# Mutating an antibody Fv against a 3-hydroxyacyl-ACP dehydratase

Target, from the Corallincola 3-hydroxyacyl-ACP dehydratase: MELPTVSDVITSEASVTLQMTIDDALPYFKGHFPNAPILPGVALLNWAEHFAKQYFILNAVFKGVDNLKFQQVVKPCSLLNLSLSYNQEKQSVQFEYTSPEHKHASGRILFTS

Starting Fv: VH: QVQLVQSGAEVKKPGSSVKVSCKASGGTFSNDLISWVRQAPGQGLEWMGWILTSNGRTNYAQKFQGRVIITADESSNTAYMELNSLKSEDTAVYYCAKYRILRAKKSNLILAIYLDIWGQGTMVTVSS VL: DIVLTQTPLSLPVSLGDQASISCRSSQSVPKNHPNESIHWYLQKPGQSPKLLIYKVSDRASGVPDRFSGSGSGTDFTLKISRVEAEDLGVYFCSQMGHEYSTTFGAGTKLELK

Structure prediction before any mutation:
Amino acid sequence: MELPTVSDVITSEASVTLQMTIDDALPYFKGHFPNAPILPGVALLNWAEHFAKQYFILNAVFKGVDNLKFQQVVKPCSLLNLSLSYNQEKQSVQFEYTSPEHKHASGRILFTS
Amino acid sequence: QVQLVQSGAEVKKPGSSVKVSCKASGGTFSNDLISWVRQAPGQGLEWMGWILTSNGRTNYAQKFQGRVIITADESSNTAYMELNSLKSEDTAVYYCAKYRILRAKKSNLILAIYLDIWGQGTMVTVSS
Amino acid sequence: DIVLTQTPLSLPVSLGDQASISCRSSQSVPKNHPNESIHWYLQKPGQSPKLLIYKVSDRASGVPDRFSGSGSGTDFTLKISRVEAEDLGVYFCSQMGHEYSTTFGAGTKLELK
């Protein structure tokens, strides 16, 4: 899995926001829709799971996803924000992808202890 | 005051295997991330992989994938590193080391992670 | 995969000298990215490595304030303001990569002239 470039990380008590650049050189853009390069929704989900484990739950086992929504497609761009919010009681991480003009994706990743 | 105590030095022939142990003393392995790092004579440090002791999940450096097996036994507070198909280039001191994971108290957010406690090292010599 | 380049590989000094050791990463270290930060270790002769500095500039417990770390992006520096005999040994920088994999620099041997 190739990860995006993270330029800054903003933390609060129970959340983290990653500021990312989506480079057109990422392998997800090769050979798929050459006139409309679009980041696959599975890449967005895999990145959210990866960073949730990195920042909150090192030993988490992925259980599933609910409330998954894909709105505006993600194309190569200079700024995409990933916000992650941890709910310790439910062992879940809410994620949201936004850019200055759009909401792109959101969902809730479920983990087991 | 946890200490990591490793098994003693070993001399092995090429093609054989070695299994080095790493035991927690003055504490337990309960939810620890344990790495194995080796150092050939006069050389730098080389990360081999880690194990998460709570569930046995491992991550191996690509160079050692297929030759290294890292395990942990919670009941004995011991981690193990087994290296197979030994060659003379595998002659080194092998260290186990425990990561420290600093976390925010309320959010469980990981603030830092680094190798904190190192075992004393185990010399493994591979020669005919 | 991350490559850390340390310079110099050998640093001869007299006691009381200031010493400076460089570590350059092949991948930029994002500001405030806790898991992909630079750490420094000292290995004295015949001993296991010990942590000196974590997260670029934070001294480990018991490390004297003559040791300081600095840097950002790809370039990081460890400084010793006045070298003492107990400071002799090999200094390694380290960075974590994907899935908490670990990379070490080749080491810098601090030794008497």
């Amino acid at each position: 899995m190739e990860l995006p470039t993270v330029s800054d990380v903003i933390t609060s008590e129970a959340s983290v926001t990653l500021q990312m650049t989506i480079d057109d050189a990422l392998p997800y853009f090769k050979g798929h829709f050459p006139n409309a390069p679009i980041l696959p929704g599975v890449a967005l989900l895999n990145w959210a799971e990866h960073f949730a484990k990195q920042y909150f739950i090192l030993n988490a086992v992925f259980k599933g996803v609910d409330n998954l929504k894909f709105q505006q497609v993600v194309k190569p761009c200079s700024l995409l924000n990933l916000s992650l919010s941890y709910n310790q009681e439910k062992q879940s991480v809410q994620f949201e992808y936004t850019s200055p003009e759009h909401k792109h994706a959101s969902g809730r990743i479920l983990f087991t202890s | 005051q946890v200490q990591l105590v490793q098994s003693g030095a070993e001399v092995k022939k090429p093609g054989s295997s070695v299994k080095v142990s790493c035991k927690a003393s003055g504490g337990t392995f309960s939810n620890d991330l344990i790495s194995w790092v080796r150092q050939a004579p006069g050389q730098g440090l080389e990360w081999m992989g880690w194990i998460l002791t709570s569930n046995g999940r491992t991550n191996y450096a690509q160079k050692f994938q297929g030759r290294v097996i890292i395990t942990a036994d919670e009941s004995s507070n011991t981690a193990y590193m087994e290296l197979n198909s030994l060659k003379s280039e595998d002659t080194a001191v092998y260290y186990c080391a425990k990561y420290r994971i600093l976390r925010a108290k309320k959010s469980n957010l990981i603030l830092a992670i680094y190798l904190d406690i190192w075992g004393q090292g185990t010399m493994v010599t591979v020669s005919s | 995969d991350i490559v850390l380049t340390q310079t110099p590989l050998s640093l001869p000094v007299s006691l009381g000298d200031q010493a400076s050791i460089s570590c350059r990463s092949s991948q930029s270290v994002p500001k405030n990215h806790p898991n992909e930060s630079i750490h420094w270790y000292l290995q004295k002769p015949g001993q296991s490595p010990k942590l000196l500095i974590y997260k670029v500039s934070d001294r480990a417990s018991g490390v004297p304030d003559r040791f300081s770390g600095s840097g950002s992006g790809t370039d990081f520096t460890l400084k010793i303001s006045r070298v003492e005999a107990e400071d002799l040994g090999v200094y390694f920088c380290s960075q974590m990569g994907h899935e908490y994999s670990t990379t070490f620099g080749a080491g810098t041997k601090l030794e008497l002239k």

The site centers on target K53 to F56, which are helical, and the following loop through L58 and N59. Nearby lie a target strand carrying S7 to V9 and a loop carrying E13. The antibody's CDR-H3 reaches target E13, Y55 and F56, CDR-L1 lies against V9 and Y55, and CDR-L3 meets K53, Q54 and L58.

All structures and outcomes here are computed rather than measured, so read every binding effect as a prediction. Numbering is sequential along each chain. Each round mutates the parent, meaning the best design so far.

## Round 1: heavy I101V

Predicted binding by the heavy I101V variant trails that of the parent. The isoleucine, in CDR-H3, only grazes target L58, and the valine variant cannot be placed reliably on the target. So slight a contact does not explain the loss, and isoleucine stays.

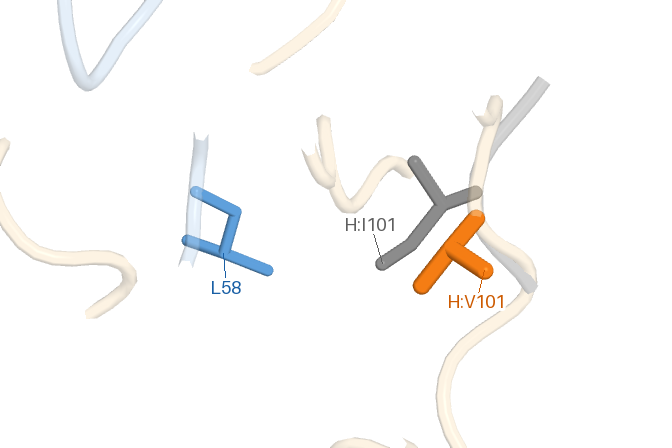
Heavy I101V laid onto the parent's pose near target L58, with the old side chain gray, the new one orange and target residues blue. Dashes in these pictures mark polar contacts in a single prediction; only those that persist from model to model count as bonds in the text.

## Round 2: light H33D

Light H33D appears favorable to modeled binding, and the variant becomes the parent. Both side chains rest against target V9 and Y55 and hydrogen-bond to Y55. Elsewhere, light K31 gains a backbone hydrogen bond with target S7 and heavy I110 reaches target L58, while light Y100 loses its bond to the target K53 backbone. Aspartate may help seat CDR-L1 along the strand.

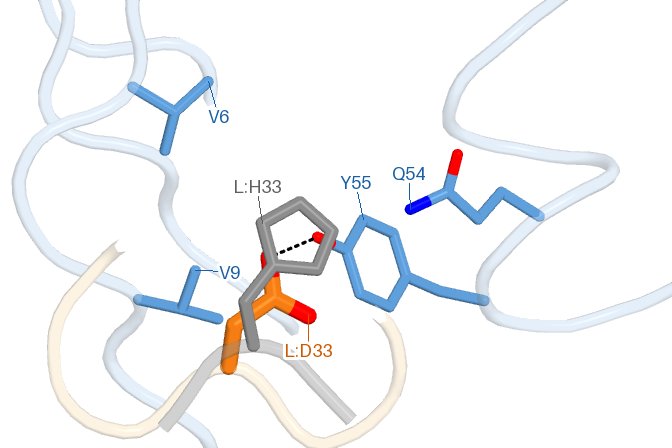
Light H33D beside target V6, V9, Q54 and Y55.

## Round 3: light N32L

Light N32L yields a binder predicted to grip far less firmly than the parent. This CDR-L1 asparagine hydrogen-bonds to target D8, which a leucine side chain cannot do, and the variant has no dependable pose. Putting hydrocarbon beside a carboxylate is a plausible cost.

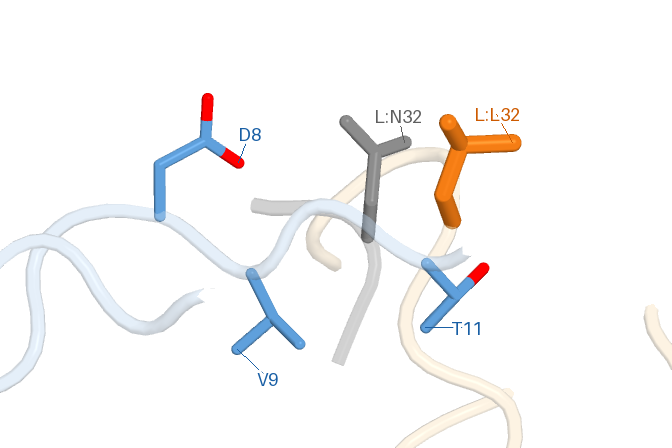
Light N32L near target D8, V9 and T11.

## Round 4: light N32Y

With light N32Y, computed binding drops sharply. The asparagine's bond to target D8 gives way to an uncertain placement of the binder. Tyrosine can donate a hydrogen bond, but from the end of a bulky ring, so the position probably needs short reach as well as polarity. Asparagine stays.

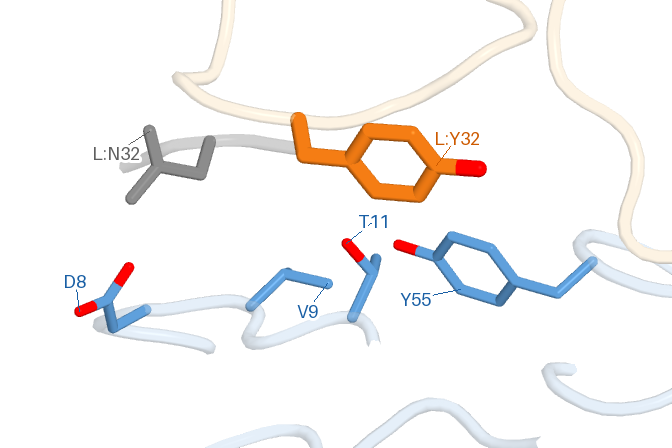
Light N32Y near target D8, V9, T11 and Y55.

## Round 5: heavy I110Y

The heavy I110Y variant keeps about the parent's predicted strength. The isoleucine pairs its backbone with target Y55 and lies against Y55 and L58. Tyrosine preserves these contacts, adds target Q54 and F56, and hydrogen-bonds to the L58 backbone. Heavy N31 and L33 also gain packing, but heavy R103 loses its bond to the target F56 backbone. The changes may cancel, and the parent stands.

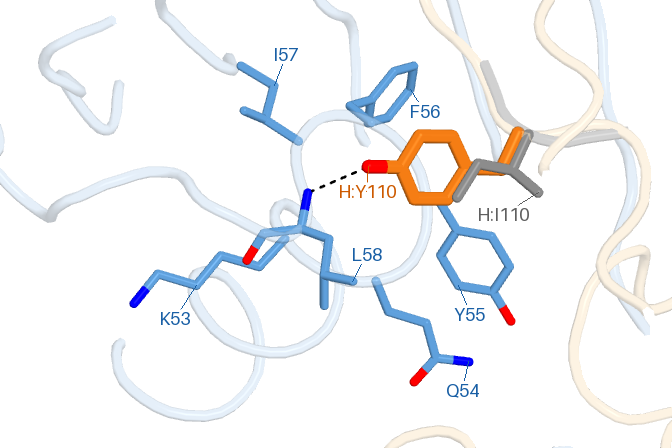
Heavy I110Y along target K53 to L58.

## Round 6: heavy L109T

Modeled binding by the heavy L109T variant falls below the parent's. The CDR-H3 leucine nestles against target T11 and F56, whereas the threonine variant finds no reliable binding arrangement. A shorter, polar side chain probably covers the aromatic ring less well.

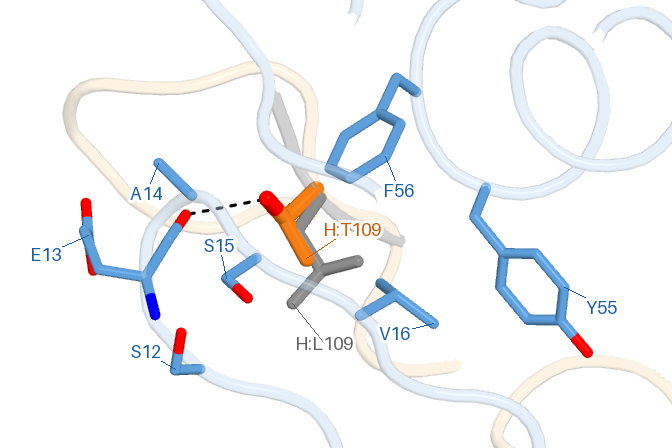
Heavy L109T among target S12 to V16, Y55 and F56.

## Round 7: light H98S

Light H98S seems inconsequential for predicted binding and is not kept. The CDR-L3 histidine leans on target L3, while serine merely brushes target L3 and H50. Heavy I110 also loses its packing with target L58. Neither weakened contact appears to contribute much.

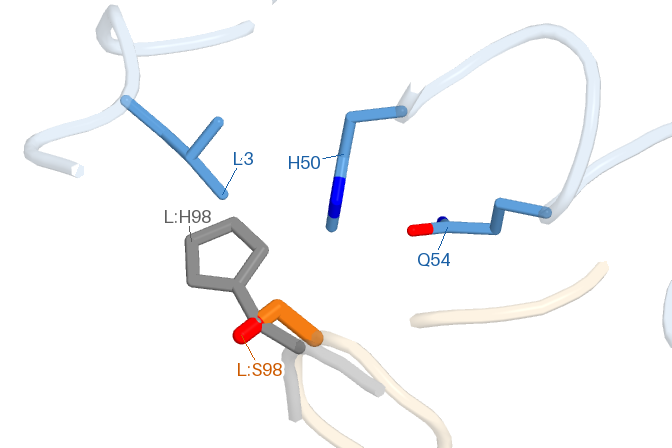
Light H98S near target L3, H50 and Q54.

## Round 8: heavy L109V

Heavy L109V gives a binder expected to hold less firmly than the parent. Valine keeps the contact with target F56 but trades T11 for V16, and light P34 gains contact with target V9. Since valine is nonpolar, polarity alone cannot explain both results here. Valine and threonine are both short and beta-branched, suggesting that leucine's reach and shape matter.

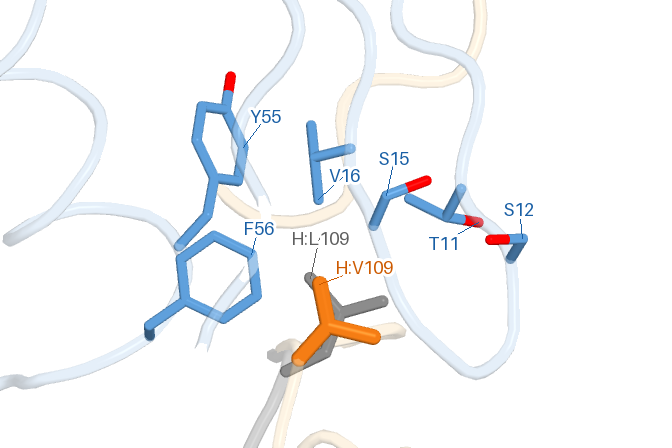
Heavy L109V among target T11, V16, Y55 and F56.

## Round 9: heavy I101L

With heavy I101L, computed binding stays about level, and the parent is unchanged. Both side chains skim target L58, although heavy I110 loses its packing there. Tolerance of leucine but not valine suggests that volume matters at this position, perhaps to support the loop.

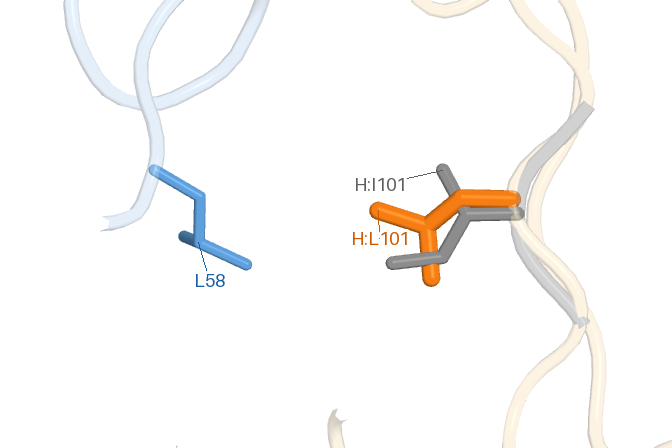
Heavy I101L beside target L58.

## Round 10: light Y100H

The modeled interaction gains strength with light Y100H, which is carried forward. Like tyrosine, histidine hydrogen-bonds to the target Q54 backbone and contacts L58, but it also packs against Q54. The light E99 backbone gains a bond to target Q54, while light N35 loses one to that residue's backbone. The smaller polar ring may fit the helix end more closely.

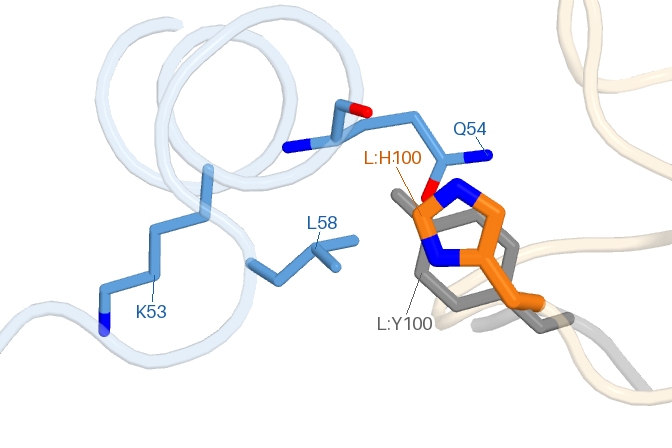
Light Y100H beside target K53, Q54 and L58.

## Round 11: heavy I113M

Predicted binding by the heavy I113M variant far surpasses the parent's, so it becomes the new parent. Isoleucine makes no consistent target contact, and methionine only grazes target L58. Elsewhere, heavy I101 now packs against target L58 and heavy K106 against target E13. Heavy S107 switches to its own backbone to bond with the target E13 backbone, and light H98 leaves target L3. The direct contact cannot explain so large a gain, but flexible methionine may let CDR-H3 settle better.

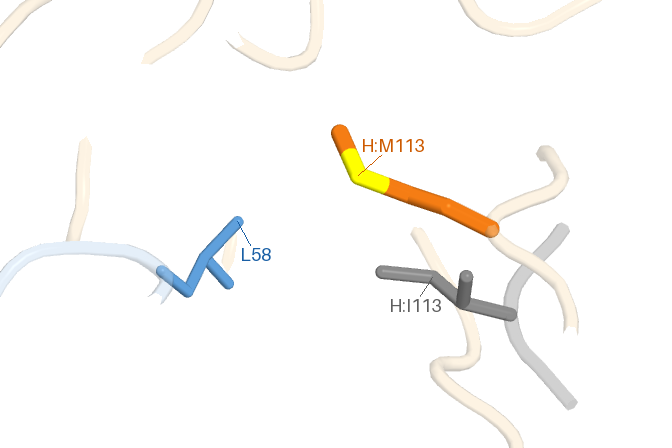
Heavy I113M near target L58, with the old binder laid onto the new pose.

## Round 12: light K31P

Light K31P looks unfavorable to computed binding. The lysine forms backbone hydrogen bonds with target S7 and V9 and lies against D8, while proline scarcely meets any of them. Light P30, N32 and P34 lose strand contacts too, although light G97 gains a bond to target Q54. Proline lacks a backbone NH, which probably helps undo the pairing.

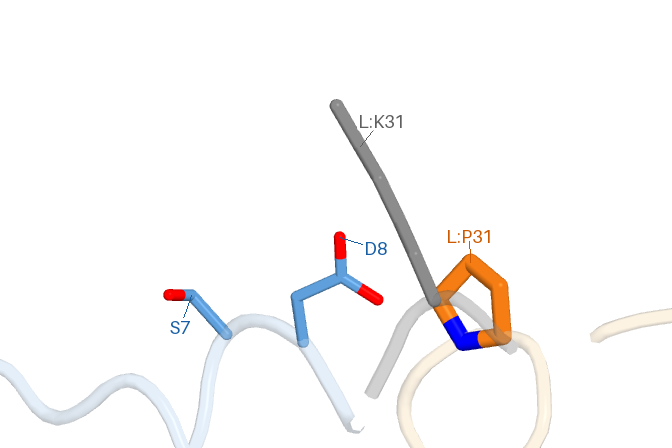
Light K31P beside target S7 and D8.

## Round 13: light K31L

Light K31L produces a far weaker predicted grip than the parent's. Yet leucine retains the backbone bonds with target S7 and V9 and the contact with D8. Light N35, G97 and H98 gain contacts, while heavy I101 and N108 lose packing against target L58 and Q88, respectively. These shifts do not clearly explain the large drop. Both replacements remove a positive charge near acidic target D8, which may matter, and lysine stays.

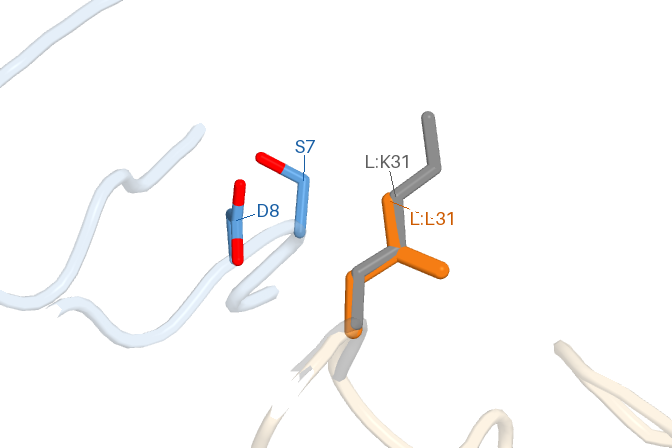
Light K31L beside target S7 and D8.

## Round 14: light H100F

Modeled binding falls steeply with light H100F. In this parent, histidine hydrogen-bonds to the backbone of target K53 and Q54 and touches L58. Phenylalanine packs against target Q54 and L58 without those bonds, and several heavy chain contacts shift. Tyrosine and histidine can both donate to backbone carbonyls at a helix end, so the missing donor is a likely cause. Histidine stays.

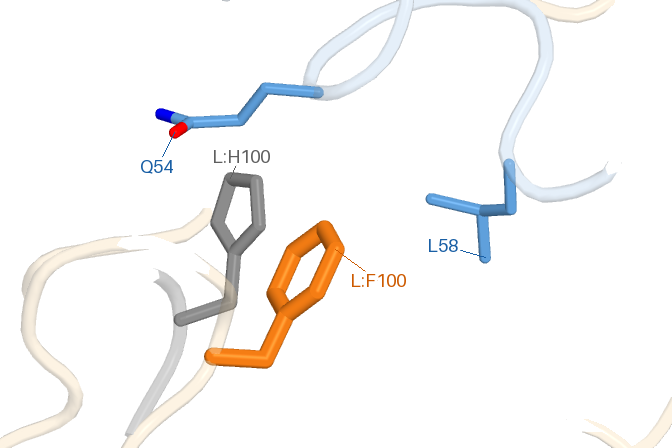
Light H100F near target Q54 and L58, with the old binder laid onto the new pose.

## Round 15: light D33N

The light D33N variant loses a great deal of predicted strength against the parent and is set aside. Asparagine keeps the hydrogen bond to target Y55 but loses the packing with V9 and Y55. Among other shifts, light K31 loses the backbone bond with target S7 that arrived with aspartate. Aspartate outperforms both histidine and the similarly shaped asparagine, so its charge may help organize CDR-L1.

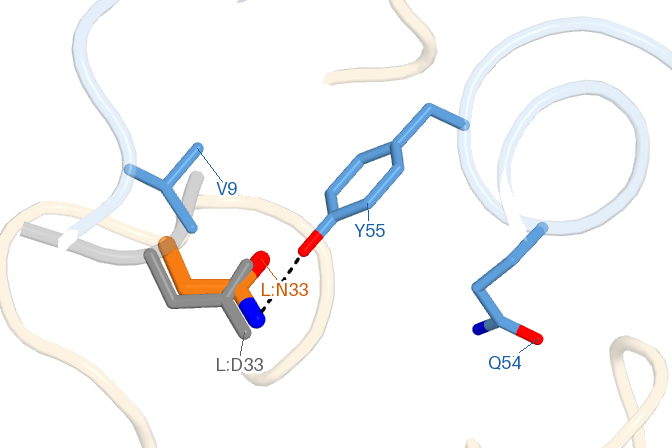
Light D33N beside target V9, Q54 and Y55.

## The resulting design

The best design carries light H33D, light Y100H and heavy I113M. It is predicted to bind far better than the start, with a confidently modeled interface.

Final Fv: VH: QVQLVQSGAEVKKPGSSVKVSCKASGGTFSNDLISWVRQAPGQGLEWMGWILTSNGRTNYAQKFQGRVIITADESSNTAYMELNSLKSEDTAVYYCAKYRILRAKKSNLILAMYLDIWGQGTMVTVSS VL: DIVLTQTPLSLPVSLGDQASISCRSSQSVPKNDPNESIHWYLQKPGQSPKLLIYKVSDRASGVPDRFSGSGSGTDFTLKISRVEAEDLGVYFCSQMGHEHSTTFGAGTKLELK

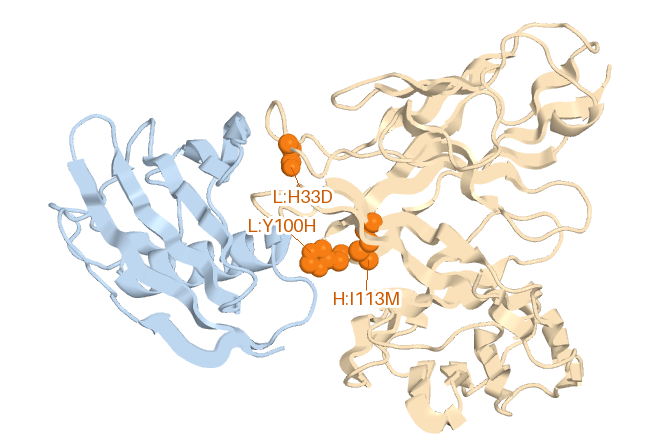
The final complex, with the target pale blue, the binder pale orange and the mutated side chains as orange spheres.

## What this target wants

Along the target strand from S7 to V9, the predictions favor backbone pairing with CDR-L1. They prefer lysine at light 31, a compact hydrogen-bonding asparagine at light 32, and aspartate at light 33 against target V9 and Y55. At the end of the target helix, they favor a small ring that donates hydrogen bonds, namely histidine at light 100.

Around target Y55, F56 and L58, they favor hydrophobic side chains with enough reach: leucine at heavy 109, isoleucine or leucine at heavy 101, and methionine at heavy 113. Heavy 110 pairs its backbone with target Y55 as either isoleucine or tyrosine. Heavy K106 and S107 hold target E13 through a salt bridge and a backbone bond, though neither is tested by mutation.

The predictions argue against proline or leucine at light 31, bulky residues at light 32, a neutral amide at light 33, a ring without a donor at light 100, and shorter side chains at heavy 101 or 109.